# Shaping a minibinder against a Catalinimonas antitoxin

The target is the antitoxin of a type II RES/Xre toxin-antitoxin system from Catalinimonas, or possibly one domain of it.

Target sequence: MQVEISNVTTLLGFEFDKSKMLGLDPHISIAQQGLPRKAIDHLKQNTGLSYSFLADCLHINLRTLQRYTPEQLFSQTVSERALMIADVYAKGYEVFEDKAAFQKWMKTPVPALSEQEPQQLLPSTYGINLLLMELGRIEHGIFA

Starting minibinder, 83 residues: MSPEARAAISHLRELRRRASPEAFRAFLREVRERFRRGELSLSNFDFESNEAGYFAQAALIFLVKAARRHPREFERLIEEFLR

Here is the predicted structure of the unmutated complex.
Amino acid sequence: MQVEISNVTTLLGFEFDKSKMLGLDPHISIAQQGLPRKAIDHLKQNTGLSYSFLADCLHINLRTLQRYTPEQLFSQTVSERALMIADVYAKGYEVFEDKAAFQKWMKTPVPALSEQEPQQLLPSTYGINLLLMELGRIEHGIFA
Amino acid sequence: MSPEARAAISHLRELRRRASPEAFRAFLREVRERFRRGELSLSNFDFESNEAGYFAQAALIFLVKAARRHPREFERLIEEFLR
């Protein structure tokens, strides 16, 4: 699933310096450096998710999230989770071209996802992969 | 044919398979009426919590894009499905 890195980093409140690309996926470099706490604040703002739910998706305690200063960096694993969430929303906003409509879709049961709300799949890596696959099917149509 | 129209057609075919003929035509007439009034948007529709509602929403995503970017192609597409 292809997502423009600039769309992803915009949701996280920063710009990626393309001159630092090492020929591989920028997600790898960004996660290795670690995302600062303030990137999670931007993610919350741009997705409409609660801090409590984001903590669940990141697999950290809400109080841990609350204790971080804006500049403190998360581990590679937590940063990867945040990037994956940003991927979903960047793709959804691209496909829907309507943030409110996509956020509503994330809260509405989807037949192809066993009648689950897409938002409830965000805590799982496999769940995120299912969401990206479903957004791809919406984008291209089954028989287009 | 534009990518938006192609995707809309695909999703409209899925909707037609799952909705009654009357519900399918009613959806298309509402899409056409809202377009004529300059009110065609995703936020102006409520979708059922079933497969028909899901495909209606998927179709509408691309109908809105088509109406904005290729309005004559959009109109032809709508009239073809209403014929």

The site spans helices and loops in two stretches of the target, E94 to P111 and E134 to A144. All structures and effects described here come from computer prediction, and none has been confirmed by experiment.

Each variant makes substitutions in the template, the best binder so far.

## F to W at position 62

Binder F62, in helix 3, rests against target I138 and E139. What does a larger ring do?

Predicted binding is about the same, so the template stays. W62 keeps the E139 contact and trades packing on I138 for a hydrogen bond to its backbone. Either aromatic ring seems acceptable.

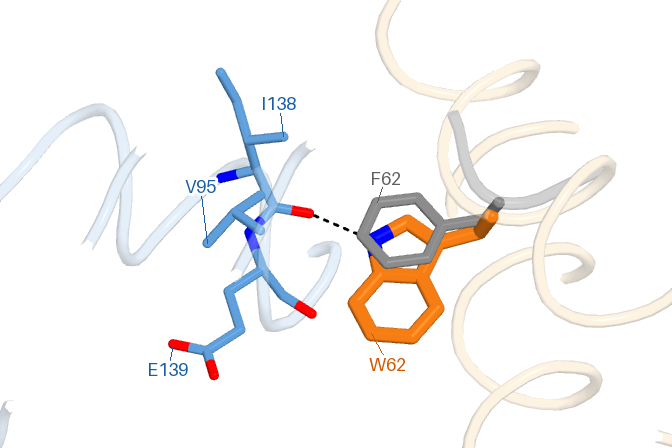
F to W at position 62, with the old side chain gray, the new one orange, and target V95, I138 and E139 blue. The close-ups each come from a single predicted structure, whose polar contacts are dashed; only those that persist from model to model count as bonds in the text.

## H to N at position 11

Binder H11, in helix 1, touches target I138 and G141 and hydrogen-bonds to the I138 backbone. Can asparagine take its place?

The variant is far less likely to bind, by the model, and H11 stays. No reliable bound arrangement emerges. Asparagine can form hydrogen bonds, but may lack the ring's reach and packing surface.

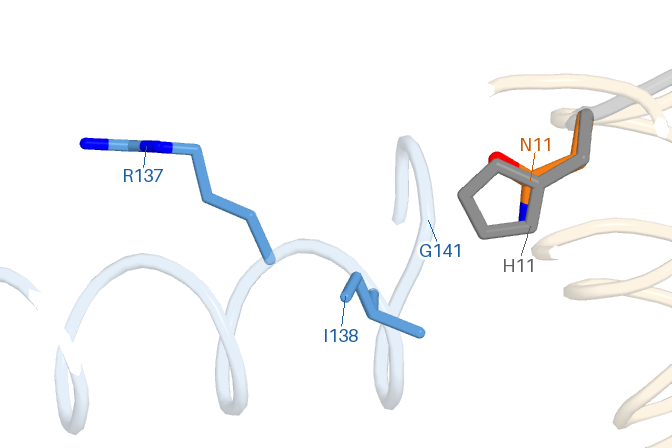
H to N at position 11, with target R137, I138 and G141.

## Y to F at position 54

Binder Y54, in helix 3, lies against target W105, V110, P111, E134 and I138, and hydrogen-bonds to E134. What follows from removing its hydroxyl?

The predicted effect is strongly negative, so Y54 remains. F54 still meets target V110, P111 and I138 but loses W105 and E134. The hydroxyl's bond probably anchors the ring in this patch.

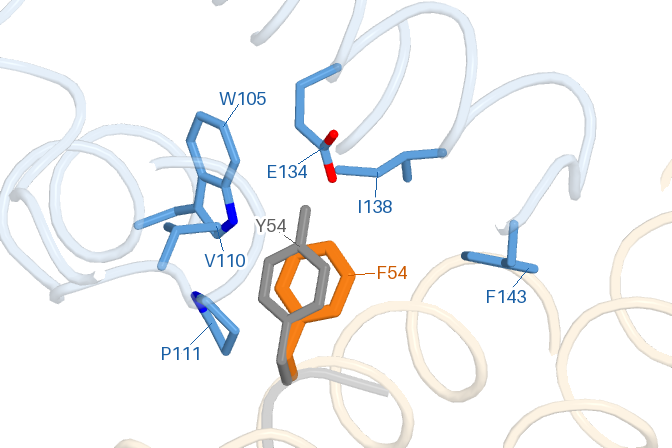
Y to F at position 54, with target W105, V110, P111, E134, I138 and F143.

## A to L at position 66

Binder A66, in helix 3, has no consistent contact with the target. Does leucine make a difference?

The substitution is expected to enhance affinity and enters the template. L66 makes no lasting contact either, so the interface does not explain the gain. Better packing within the binder is one possibility.

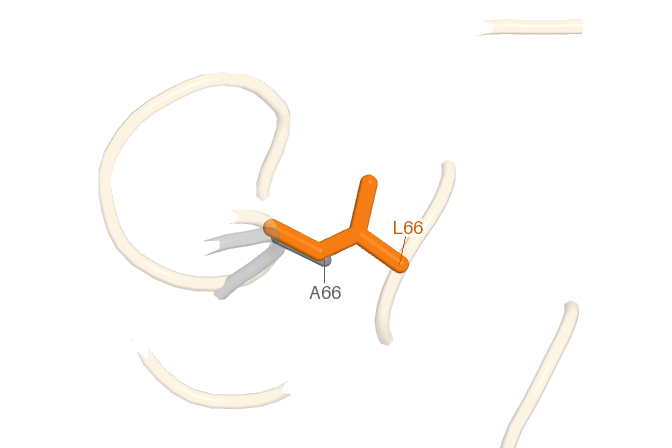
A to L at position 66, with no target residue near enough to draw.

## Q to E at position 57

Binder Q57, in helix 3, only grazes target F96, A101 and W105. How does a negative charge fare here?

Modelled affinity is essentially unchanged, and the template keeps Q57. E57 brushes the same residues, perhaps too lightly for its charge to matter.

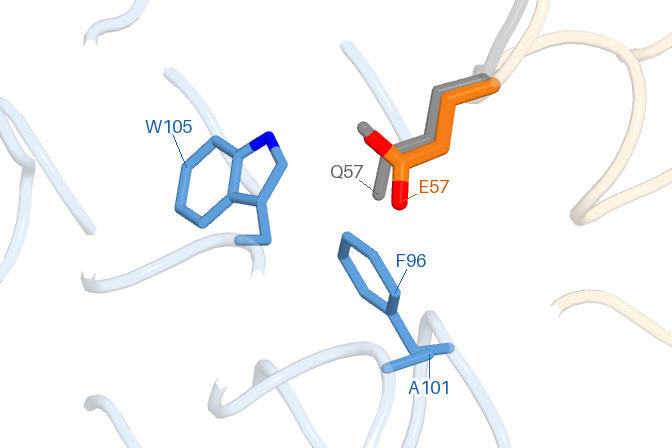
Q to E at position 57, with target F96, A101 and W105.

## R to Q at position 69

Binder R69, in helix 3, forms a salt bridge with target E97. What happens with a neutral amide?

The variant is predicted to bind more weakly and is set aside. Q69 has no stable target contact. The lost charge pair likely matters, even though binder K65 and R68 also pair with E97.

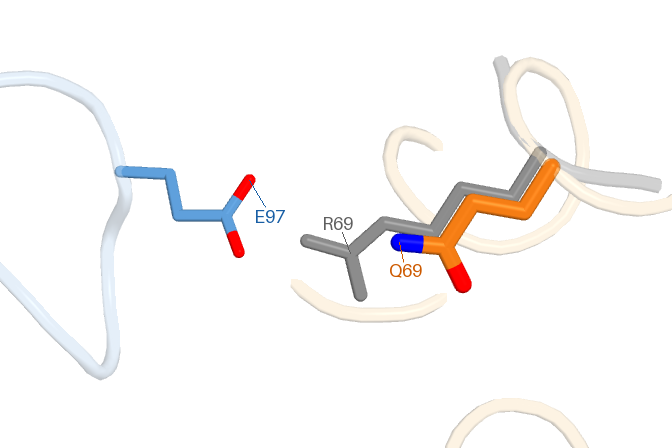
R to Q at position 69, with target E97.

## Q to L at position 57 and R to L at position 69

Binder Q57 skims target F96, A101 and W105, while binder R69 pairs with target E97. What if both become leucine?

A large loss of affinity is expected, and neither substitution is kept. L57 packs against target F96 and W105, but L69 loses hold of E97. The missing salt bridge probably contributes, though the two effects cannot be separated.

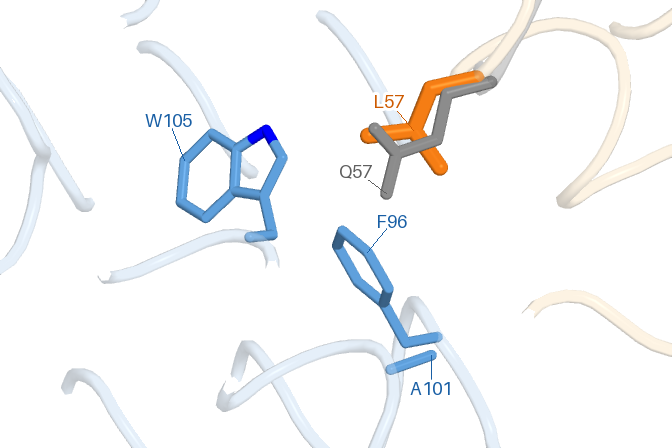
Q to L at position 57, with target F96, A101 and W105.

## R to H at position 69

Can histidine stand in for binder R69, a salt-bridge partner of target E97?

The predicted effect is negative, so R69 stays. H69 touches E97 and hydrogen-bonds to it, but histidine is mostly uncharged at neutral pH. Together with the glutamine result, this suggests that the position needs a positive charge.

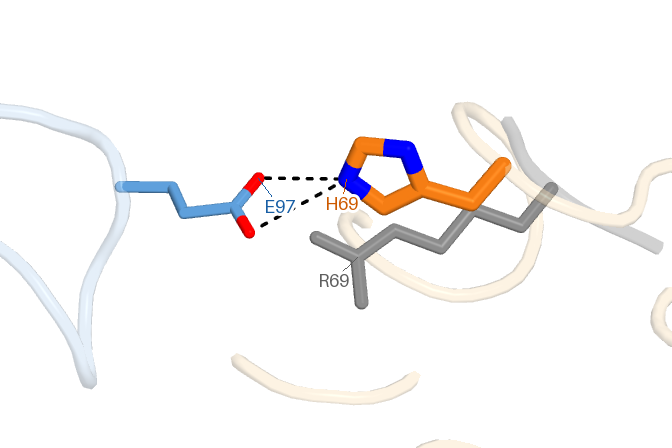
R to H at position 69, with target E97.

## A to S at position 7 and I to Q at position 61

Binder A7, in helix 1, lightly touches target E139, and binder I61, in helix 3, leans on target F96. What do two polar replacements do?

By the model, binding becomes much less likely, and the template stands. The variant cannot be placed with confidence. Losing a hydrophobic partner for F96 is a plausible cause, but S7 may contribute.

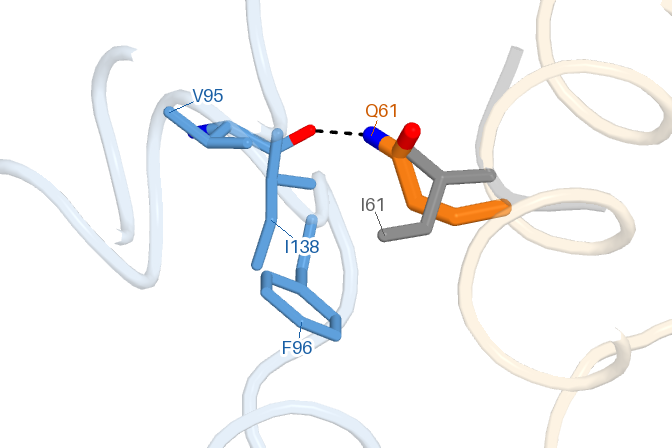
I to Q at position 61, with target V95, F96 and I138.

## E to I at position 14

Binder E14, in helix 1, just reaches target F143. How does a branched hydrocarbon compare?

This variant is predicted to bind more tightly and becomes the template. I14 packs against target G141 and F143, whose ring probably suits a nonpolar neighbour better than a carboxylate. The gain comes although binder E51 and Y54 lose their packing on target P111 and I138, respectively.

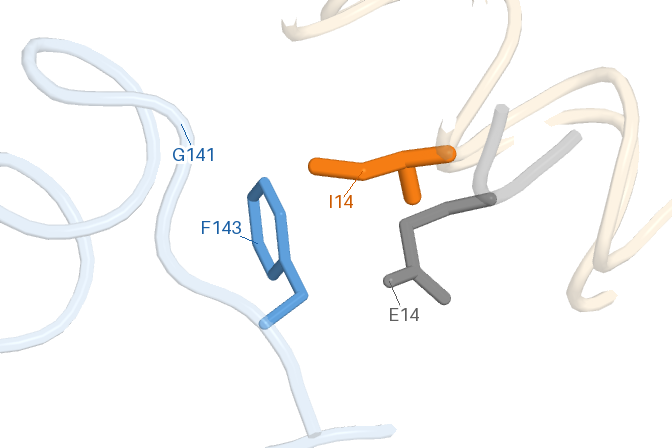
E to I at position 14, with target G141 and F143.

## I to F at position 61 and K to M at position 65

Binder I61 contacts target F96. A helical turn away, binder K65 lies against target E97, forms a salt bridge with it and hydrogen-bonds to the target's V95 backbone. What comes of replacing both?

The predicted effect is sharply negative, and the pair is discarded. No dependable complex is found. Phenylalanine may crowd F96, and methionine cannot make lysine's polar bonds, so either could be responsible.

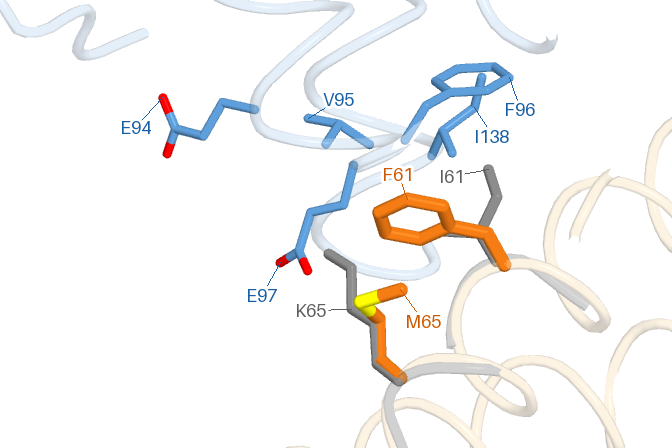
I to F at position 61 and K to M at position 65, overlaid on the template's pose, with target E94 to E97 and I138.

## L to P at position 42 and I to S at position 61

Binder loop residue L42 sits against target F96, D98 and A101, and binder I61 also meets F96. How do proline and serine fare?

Much weaker binding is predicted, leaving the template unchanged. The binder's placement is uncertain. Both substitutions may strip hydrophobic cover from F96, and proline could also reshape the loop.

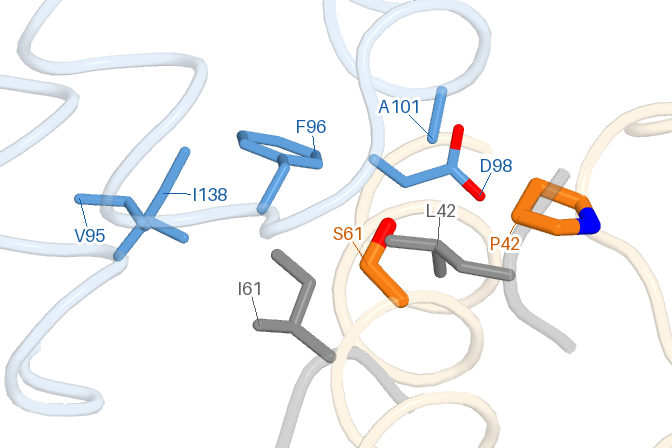
L to P at position 42 and I to S at position 61, with target V95, F96, D98, A101 and I138.

## I to R at position 14 and K to F at position 65

Binder I14 covers target G141 and F143, while binder K65 engages target V95 and E97. What if one position gains a charge and the other gives one up?

The pair is expected to reduce affinity greatly and is dropped. Without a trustworthy pose, the cause is unclear. Arginine may suit F143 poorly, and phenylalanine cannot form a salt bridge with E97.

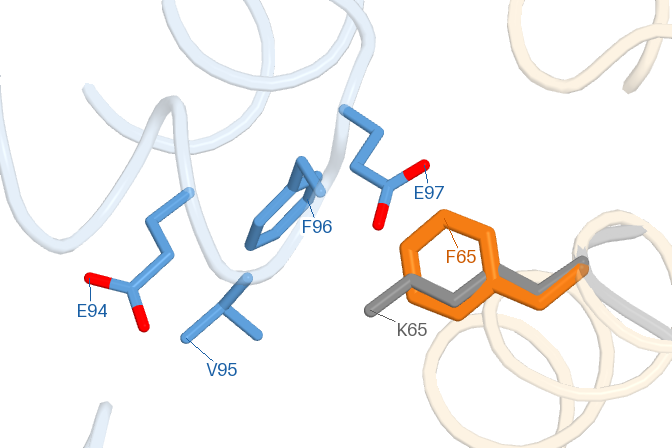
K to F at position 65, overlaid on the template's pose, with target E94, V95, F96 and E97.

## S to T at position 10 and S to V at position 49

Binder S10, in helix 1, now brushes target H140 and G141, while binder loop residue S49 has no regular target partner. What do two branched side chains do?

The predicted effect is positive, and both join the template. T10 keeps the same light contacts, while V49 settles against target P109. That new nonpolar contact may help, but neither substitution is tested alone.

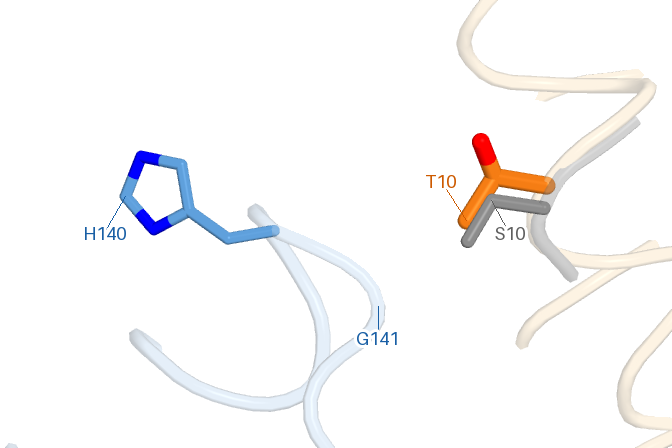
S to T at position 10, with target H140 and G141.

## F to Q at position 62

Binder F62 still packs against target I138 and E139. Can a polar side chain serve here?

The variant is less likely to bind, by the model, so F62 remains. Q62 hydrogen-bonds to the backbone of both residues, and binder H11 and V49 gain contacts with target F143 and T108, respectively. However, three binder-to-target links disappear: I14 packing on G141, the R18 hydrogen bond to the A144 backbone, and the K65 salt bridge with E97. Since tryptophan is tolerated, aromatic bulk may help seat the wider interface.

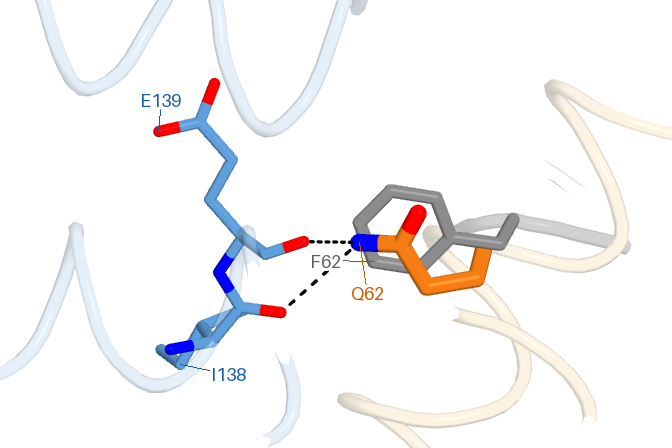
F to Q at position 62, with target I138 and E139.

## F to R at position 55

Binder F55, in helix 3, lies against target F143. What does arginine do in its place?

Affinity is expected to fall, and F55 is retained. R55 finds no steady partner, while binder I14 loses target G141 and binder R18 loses its bond to target A144. The ring contact may help hold the target's C-terminal tail.

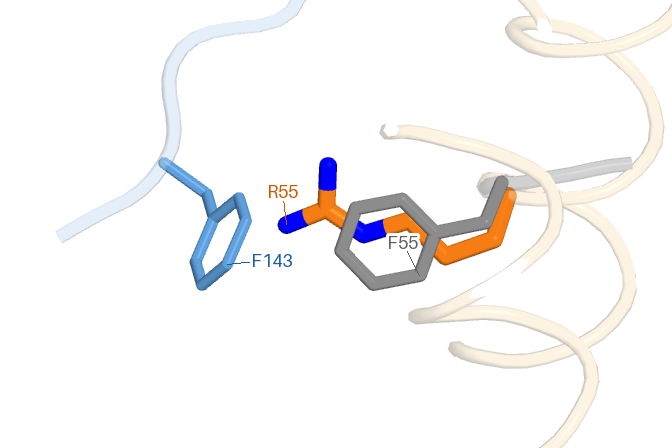
F to R at position 55, with target F143.

## L to M at position 42

Binder L42 touches target F96, D98 and A101. How does the more flexible methionine compare?

The predicted effect is roughly neutral, and L42 stays. M42 keeps target D98 and A101 but loses F96, suggesting that this particular contact is dispensable.

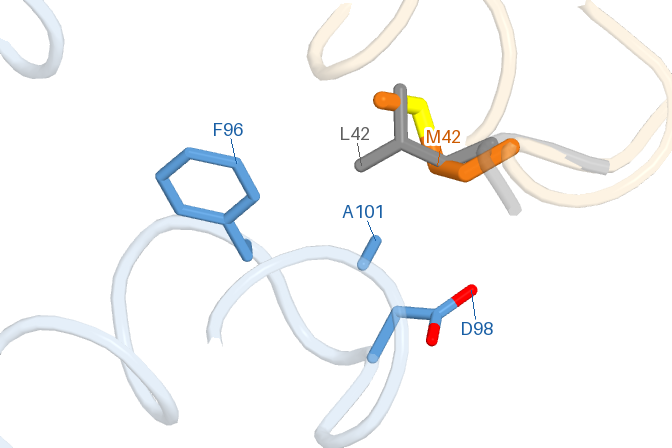
L to M at position 42, with target F96, D98 and A101.

## S to D at position 43 and E to Y at position 51

Binder loop residue S43 grazes target D98, A100 and A101, and binder E51, in helix 3, skims target P111. What follows when both change?

Binding is predicted to weaken, so neither is adopted. Y51 packs against target P111 and A112, and binder Y54 gains target A112 and F143. But D43 sits near the likewise negative target D98, with which binder L42 loses contact. Repulsion may outweigh the added packing, though neither substitution is isolated.

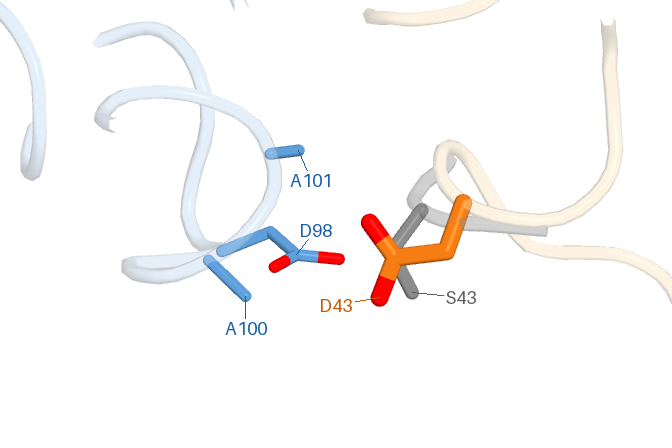
S to D at position 43, with target D98, A100 and A101.

## The resulting design and what the target wants

The best design combines S to T at position 10, E to I at position 14, S to V at position 49 and A to L at position 66. It is predicted to bind far more tightly than the starting design, with a confidently modelled interface.

Final sequence: MSPEARAAITHLRILRRRASPEAFRAFLREVRERFRRGELSLSNFDFEVNEAGYFAQAALIFLVKLARRHPREFERLIEEFLR

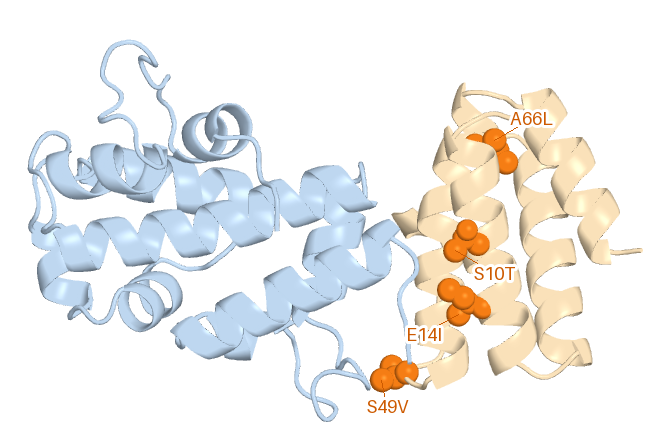
The whole final complex, with the target pale blue, the binder pale orange, and side chains that differ from the start as orange spheres.

The predictions favor ring-bearing binder residues along the target's C-terminal stretch: H11 bonding to the I138 backbone, Y54 offering its hydroxyl to E134, F55 against F143, and phenylalanine or tryptophan at position 62 beside I138 and E139. They also favor nonpolar I14 near target F143, leucine at binder position 66, and binder T10 and V49 as a pair.

Target E97 is best met by positive charge in the models, supplied by binder K65, R68 and R69, with the direct evidence coming from position 69. Binder L42 and I61 give target F96 hydrophobic cover, though position 61 is only ever changed alongside another. Binder R18 bonds to the target's A144 backbone and binder D46 pairs with target K104, both untested by substitution.

The predictions argue against neutralizing binder position 69, removing the hydroxyl at 54, or replacing the rings at 11, 55 and 62 with open-chain polar side chains. More tentatively, they discourage replacing binder I61 or K65, or placing an acid beside target D98.